# Mutating a nanobody against the UPF0235 protein ANT_18430

The target is ANT_18430, a small bacterial protein of the UPF0235 family. The nanobody's site on it spans the edge and face of a β-sheet, nearby loops and the C-terminal helix.

Target sequence: MSREKREFRLHDGKTGAAITVRVTPRASKNEIYEILDDGTVKIRLTAPPVEGKANEALIDFLSEVLDVPRTSLEIVAGETGRDKIVTVLNLDASTVQARILQHLS

Starting nanobody: QWQLVESGGGLVQAGGSLRLSCTASGFIFSETPMGWYRQTAGNEREWVAFIDTDGRARYADSVKGRFTISRDNAKNTVYLQMNSLKPEDTAVYYCATLLRAGLFGELYWGQGTPVTVSS

Modelled complex:
């Protein structure tokens, strides 16, 4: 068994986080309205329930909330469903959490 | 502690194929999503492909139809089959995993395996 404790967790100075989100489209406003016990972030978007438009609106909204360029964000799972995994590059997980919580209505 | 080790990079001519492997240890591989990212000199790391625990795959637009991600849970290994390679695919390719850290997930990386596609 490996005895190397720290090599497995070190980054080359880059950071990344992931958020599980559940999207409700056709809402009256864009907002983060709930965080579930499993960490799922519930988000309302005004965009219609058309997958490309809802995904585009999600990325735009998270870019604003997290204060990161759109290119730092990717939907890596759940593209066709309402539950999605969004990765955030170049922002540490604690900052991501803090900014999400700051925007919780 | 956990580890991600990429292999299979090298030099290949445009139009060629290459298969990358990433062997994981130290976490429950079958319960963990896996992905591939790449980085060219002077640029930010970019997402290439992701495969969830159910085996559902998603790809960046620039590689759709040419690259295939797969996983073998018995071998704790994720693969990236790269076909119809182009010079713009030249990059260091990183295996990545998503592990829970507090409320949200955190991305962790391997050391990378360089790929050069010559014209």
């Amino acid at each position: 068994m490996s005895r190397e404790k720290r090599e497995f967790r070190l980054h080359d100075g880059k950071t990344g986080a992931a958020i599980t989100v559940r999207v409700t489209p056709r809402a009256s406003k864009n907002e983060i309205y709930e965080i579930l016990d499993d960490g799922t972030v519930k988000i309302r978007l005004t965009a219609p329930p058309v997958e490309g438009k809802a995904n585009e609106a999600l990325i735009d909204f998270l870019s604003e909330v997290l204060d990161v360029p759109r290119t730092s964000l990717e939907i890596v799972a759940g593209e066709t469903g309402r539950d999605k995994i969004v990765t955030v590059l170049n922002l540490d997980a604690s900052t991501v959490q803090a900014r999400i919580l700051q925007h919780l209505s | 502690q956990w580890q991600l080790v990429e292999s299979g990079g090298g030099l290949v001519q445009a139009g060629g194929s290459l298969r990358l492997s990433c062997t994981a240890s130290g976490f429950i591989f079958s319960e963990t999503p896996m992905g591939w990212y790449r980085q060219t000199a002077g640029n930010e790391r970019e997402w290439v492909a992701f495969i969830d625990t159910d085996g559902r795959a998603r790809y960046a637009d620039s590689v759709k139809g040419r690259f295939t991600i797969s996983r073998d849970n018995a071998k704790n290994t994720v693969y990236l089959q790269m076909n119809s390679l182009k010079p713009e695919d030249t990059a260091v390719y990183y295996c990545a995993t998503l592990l829970r850290a507090g409320l949200f997930g955190e991305l962790y990386w391997g050391q990378g395996t360089p790929v050069t596609v010559s014209s």

Residues are numbered sequentially along each chain, not by an antibody scheme. Every structure and effect here comes from computational prediction, and none has been confirmed by experiment.

## Design 1: G105K

Gly105 in the binder's CDR3 makes a backbone-to-backbone hydrogen bond with target Ala18. For binding to the target, G105K is predicted to be beneficial, and this design becomes the incumbent, the best so far and the base for further mutations.

Lysine keeps that bond and adds no steady contact, while binder Glu44 loses its hydrogen bond to target Asn90. The contacts don't explain the gain, though replacing a flexible glycine may steady the backbone pairing.

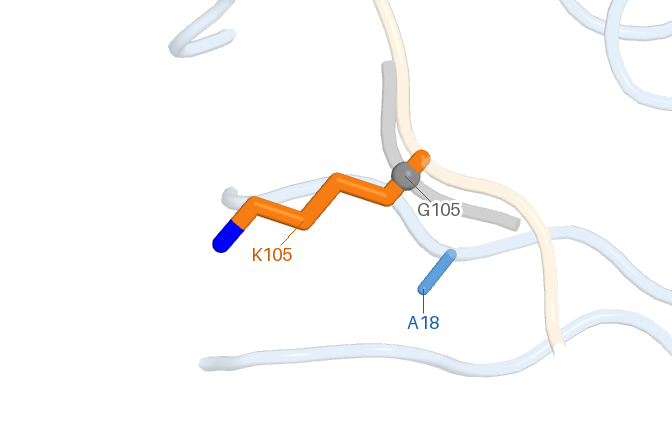
G105K beside target Ala18, with the old side chain gray, the new one orange and the target blue. These views use one predicted model apiece and draw its polar contacts as dashes; the description keeps to bonds found in a majority of the models.

## Design 2: R56Y+R58K

In CDR2, Arg56 has no lasting target contact, while Arg58 hydrogen-bonds to the backbone of target Ile75 and lies against Val76 and Ala77. As a result of R56Y+R58K, predicted affinity decreases, so the incumbent stays.

Tyr56 finds no partner either. Lys58 keeps the hydrogen bond and forms a salt bridge with target Glu79, but leaves Ala77. The reduced packing may matter, although neither mutation can be blamed alone.

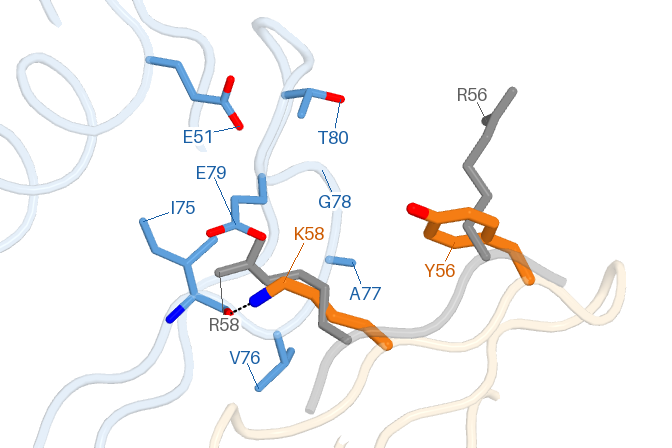
R56Y+R58K with the target stretch from Ile75 to Thr80.

## Design 3: R58P

Binder Arg58, which touches target Ile75 through Ala77, now changes by itself. After R58P, the binder is expected to hold the target more loosely than the incumbent does.

Proline reaches only target Val76 and cannot donate a hydrogen bond to Ile75. Binder Glu44 regains target Asn90, apparently without making up the difference.

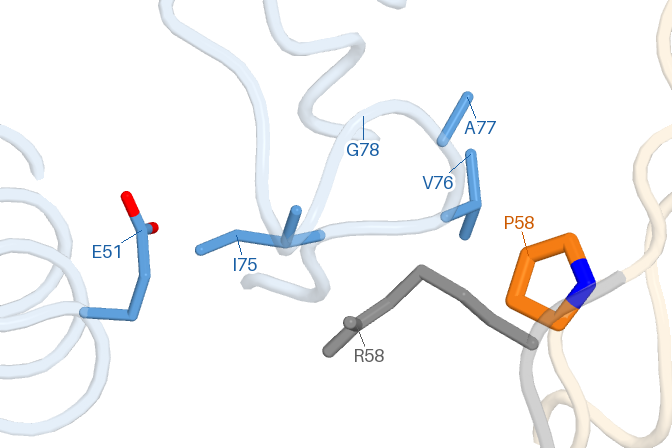
R58P near target Ile75, Val76 and Ala77.

## Design 4: F50L+G102M

Phe50 in CDR2 rests on target Val76, and Gly102 in CDR3 has no steady partner. The computed effect of F50L+G102M is strongly unfavorable for binding.

The binder cannot be placed reliably, so there are no new contacts to interpret. Losing the aromatic ring, the glycine's flexibility or both could be responsible.

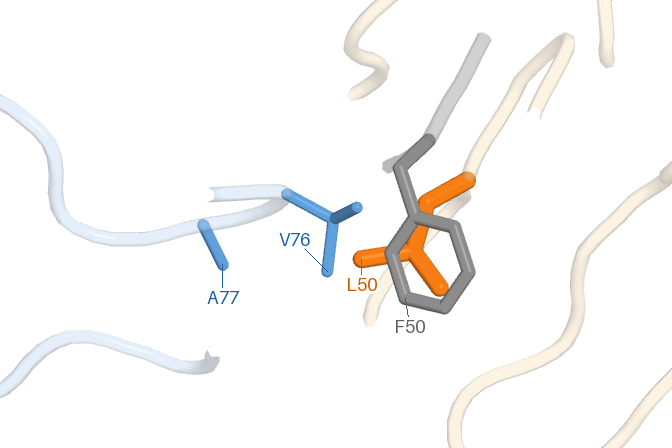
F50L beside target Val76 and Ala77.

## Design 5: L107M

Leu107 in CDR3 pairs its backbone with target Gly16 and packs against that residue and Thr87. L107M is predicted to benefit binding and is carried forward.

Methionine preserves those contacts and extends to target Ala17 and Leu89. Elsewhere, binder Glu44 bonds to target Asn90, and binder Phe50 picks up target Ala77. An unbranched, flexible hydrophobic chain probably settles more fully onto the sheet.

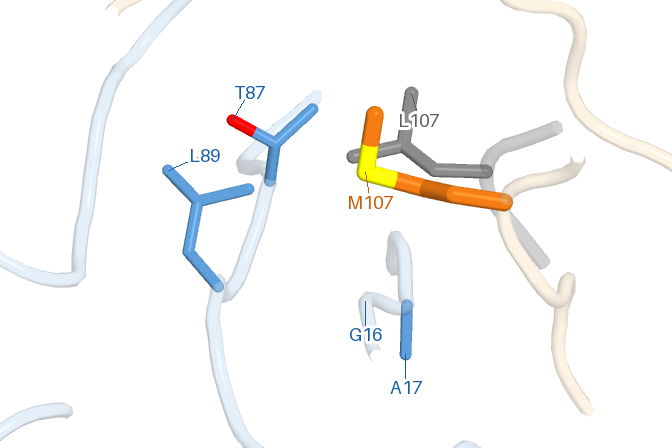
L107M among target Gly16, Ala17, Thr87 and Leu89.

## Design 6: G102S

Binder Gly102 only grazes Gln97 on the target helix. With G102S, modelled affinity decreases, and the glycine stays.

Serine gains a hydrogen bond to Gln97, so the contacts don't account for the loss. The loop may need a backbone shape that glycine adopts most easily.

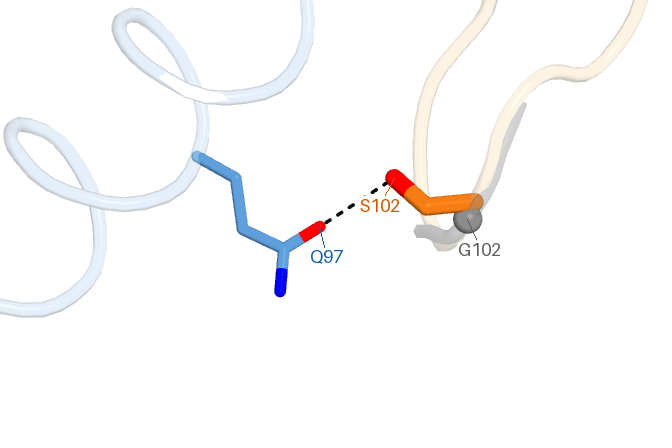
G102S next to target Gln97.

## Design 7: L103T

Leu103 in CDR3 nestles against target Ile35, Gly39 and Gln97, and its backbone hydrogen-bonds to Gln97. After L103T, the binder's predicted grip is far looser than the incumbent's.

Threonine merely brushes these residues, and binder Phe50 loses target Ala77. The shorter, more polar side chain seems unable to fill the space beside the helix.

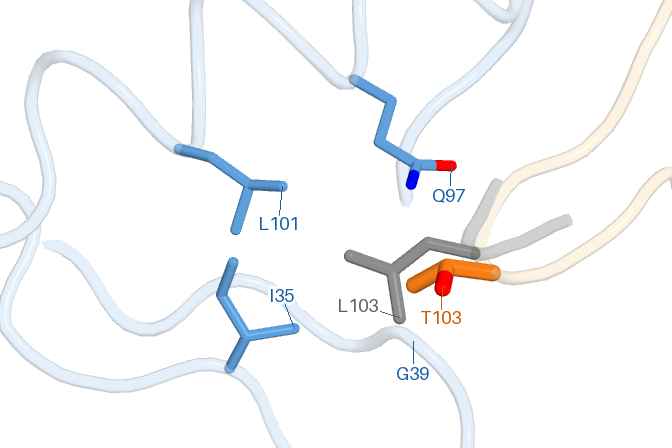
L103T with target Ile35, Gly39, Gln97 and Leu101.

## Design 8: R100K+E106Q

In CDR3, Arg100 skims target Asp37, Asp38 and Gly39, while Glu106 leans on target Ala93. The computed effect of R100K+E106Q is favorable, and both mutations enter the incumbent.

Lys100 makes no steady contact. Gln106 still packs against target Ala93 and now hydrogen-bonds to Thr15 and the backbones of Gly16 and Ala93. Its amide can both donate and accept, which plausibly outweighs the packing lost between binder Leu103 and target Ile35, and between binder Met107 and target Ala17. This design alone cannot divide the credit.

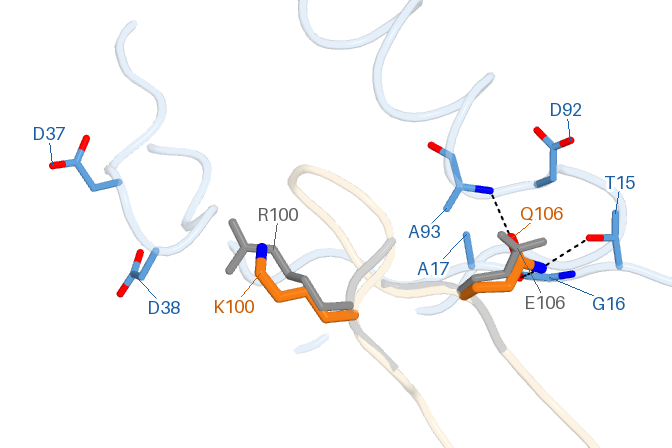
R100K+E106Q with target Thr15, Gly16, Asp37, Asp38 and Ala93.

## Design 9: Q106M

Binder Gln106 links target Thr15, Gly16 and Ala93 through hydrogen bonds. For binding to the target, Q106M is predicted to be highly detrimental.

Methionine retains the Ala93 packing but none of the bonds, even as binder Met107 recovers target Ala17. Similar bulk appears to be no substitute for the amide.

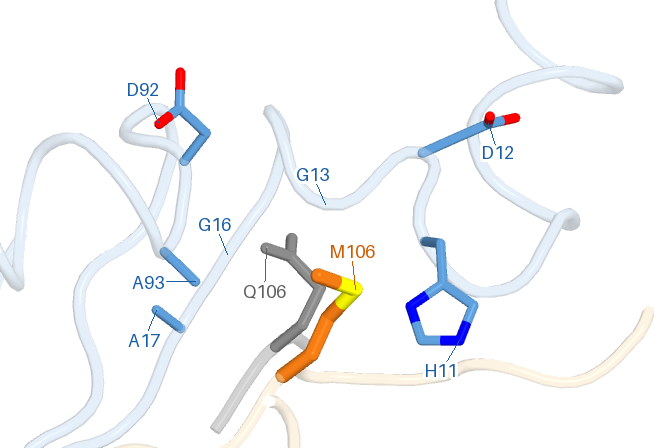
Q106M near target Gly16, Ala17, Asp92 and Ala93.

## Design 10: M107H

Binder Met107 pairs with the backbone of target Gly16 and covers Thr87 and Leu89. As a result of M107H, predicted affinity falls sharply.

No dependable binding geometry emerges. A rigid, polar ring may fit poorly on a patch that accepts leucine and methionine.

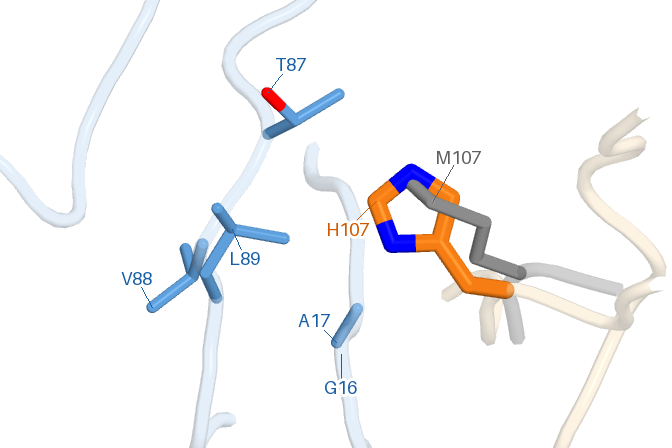
M107H with target Gly16, Thr87 and Leu89.

## Design 11: G102Y

Binder Gly102 sits just within reach of target Gln97. After G102Y, the binder is expected to hold on more loosely than the incumbent does.

Tyrosine lies along target Ala93, Ser94 and Gln97, while binder Lys105 and Gln111 gain packing against target Ala18 and His11, respectively. As with serine, extra contact comes with a poorer result, suggesting that the loop's conformation matters more here.

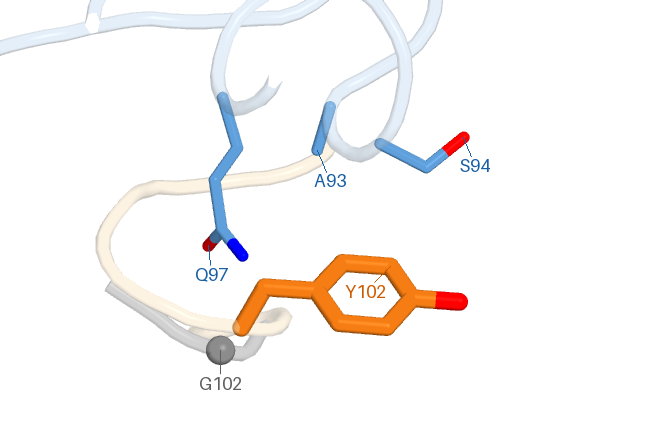
G102Y beside target Ala93, Ser94 and Gln97.

## Design 12: K105Y

Binder Lys105 engages target Ala18 through its backbone alone. The computed effect of K105Y is about neutral, so lysine is retained.

Tyrosine keeps the bond and adds packing against Ala18, and binder Lys100 gains a hydrogen bond to the backbone of target Asp38. That such different side chains perform alike fits a mainly backbone role.

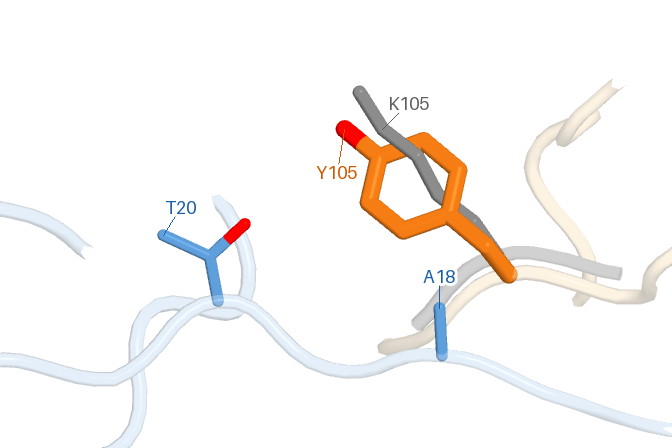
K105Y with target Ala18 and Thr20.

## Design 13: Q106E

Binder Gln106, bonded to target Thr15, Gly16 and Ala93, reverts to glutamate while Lys100 stays. Q106E is predicted to be detrimental to binding.

Glutamate keeps the Ala93 bond and packing but loses Thr15 and Gly16, probably in part because a carboxylate cannot donate hydrogen bonds. New packing of binder Tyr37 against target Leu89 does not compensate. This isolates glutamine as a contributor to design 8.

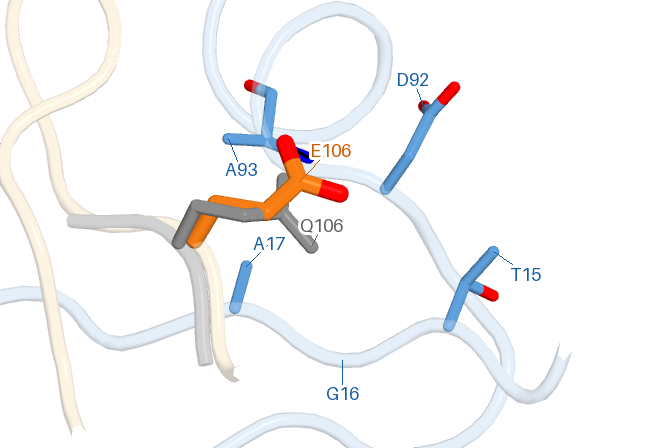
Q106E near target Thr15, Gly16, Asp92 and Ala93.

## Design 14: Q106R

Arginine now replaces the binder amide that spans target Thr15, Gly16 and Ala93. With Q106R, modelled affinity decreases.

Arg106 still touches Ala93 and forms a salt bridge with target Glu4, but glutamine's hydrogen bonds disappear. The longer chain likely overshoots those partners.

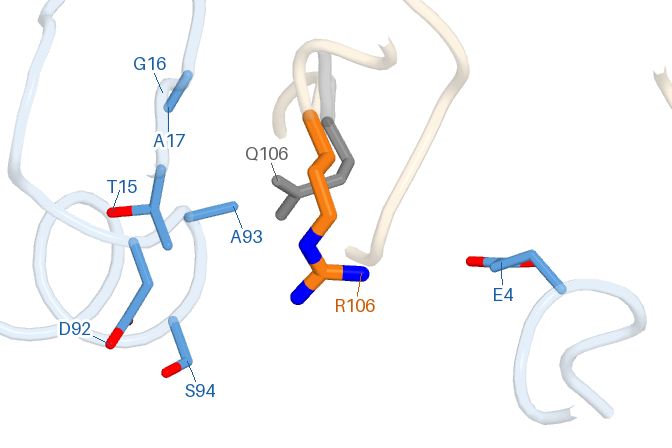
Q106R with target Glu4, Thr15, Gly16 and Ala93.

## Design 15: F50L+L103K

In the incumbent, Phe50 covers target Val76, Ala77 and Ile85. Binder Leu103 packs against target Gln97 and Leu101, with a backbone hydrogen bond to Gln97. After F50L+L103K, the predicted hold is far looser than the incumbent's.

Leu50 keeps only Val76. Lys103 shifts to target Gly39 and bonds to the backbone of Leu36, while binder Met107 loses target Leu89. Thinner hydrophobic packing is the likely cause, though the two mutations cannot be separated.

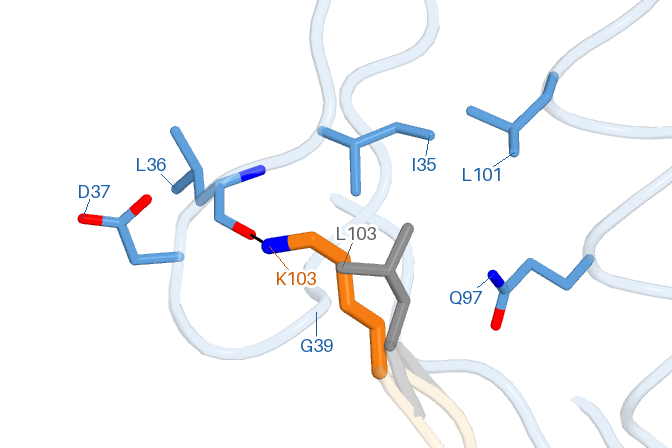
L103K among target Leu36, Gly39, Gln97 and Leu101.

## Design 16: Q106T

Threonine replaces binder Gln106, the hydrogen-bonding partner of target Thr15, Gly16 and Ala93. The computed effect is strongly unfavorable for binding.

Thr106 makes only glancing contact with target Gly16, Ala17 and Ala93, although binder Met107 regains Ala17. Threonine is polar, but presumably too short to bridge the gap.

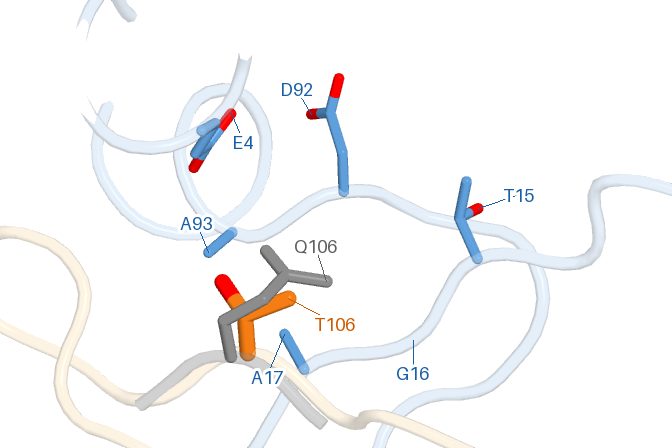
Q106T near target Thr15, Gly16, Ala17 and Ala93.

## What this target wants from a binder

The best overall is design 8, which carries R100K+G105K+E106Q+L107M. Its interface is modelled with confidence, and it is predicted to bind far better than the start.

Final nanobody: QWQLVESGGGLVQAGGSLRLSCTASGFIFSETPMGWYRQTAGNEREWVAFIDTDGRARYADSVKGRFTISRDNAKNTVYLQMNSLKPEDTAVYYCATLLKAGLFKQMYWGQGTPVTVSS

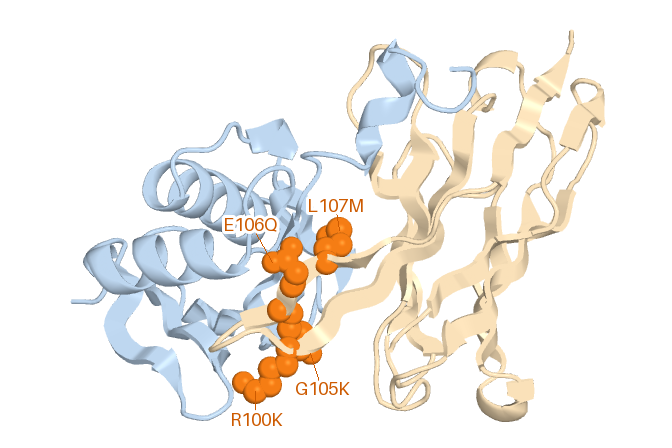
The final complex, with the target pale blue, the binder pale orange and side chains that differ from the start as orange spheres.

The predictions favor a CDR3 that pairs with the target's strand edge, using the backbones of binder positions 105 and 107 against target Ala18 and Gly16. Lysine and tyrosine serve about equally at 105, while 107 prefers a flexible hydrophobic chain, with methionine the best tried. Between them, glutamine at 106 ties target Thr15 and Gly16 to Ala93 on the helix.

Around this core, the favored binder keeps Leu103 against the helix, and Phe50 and Arg58 over target Val76. Binder Phe104 packs among target Ile19, Val41, Val96 and Ile100 and looks like an anchor, though no mutation tests it.

The predictions argue against replacing binder Gly102 or Gln106, or putting polar side chains at 103 or 107, even when the change offers a new contact.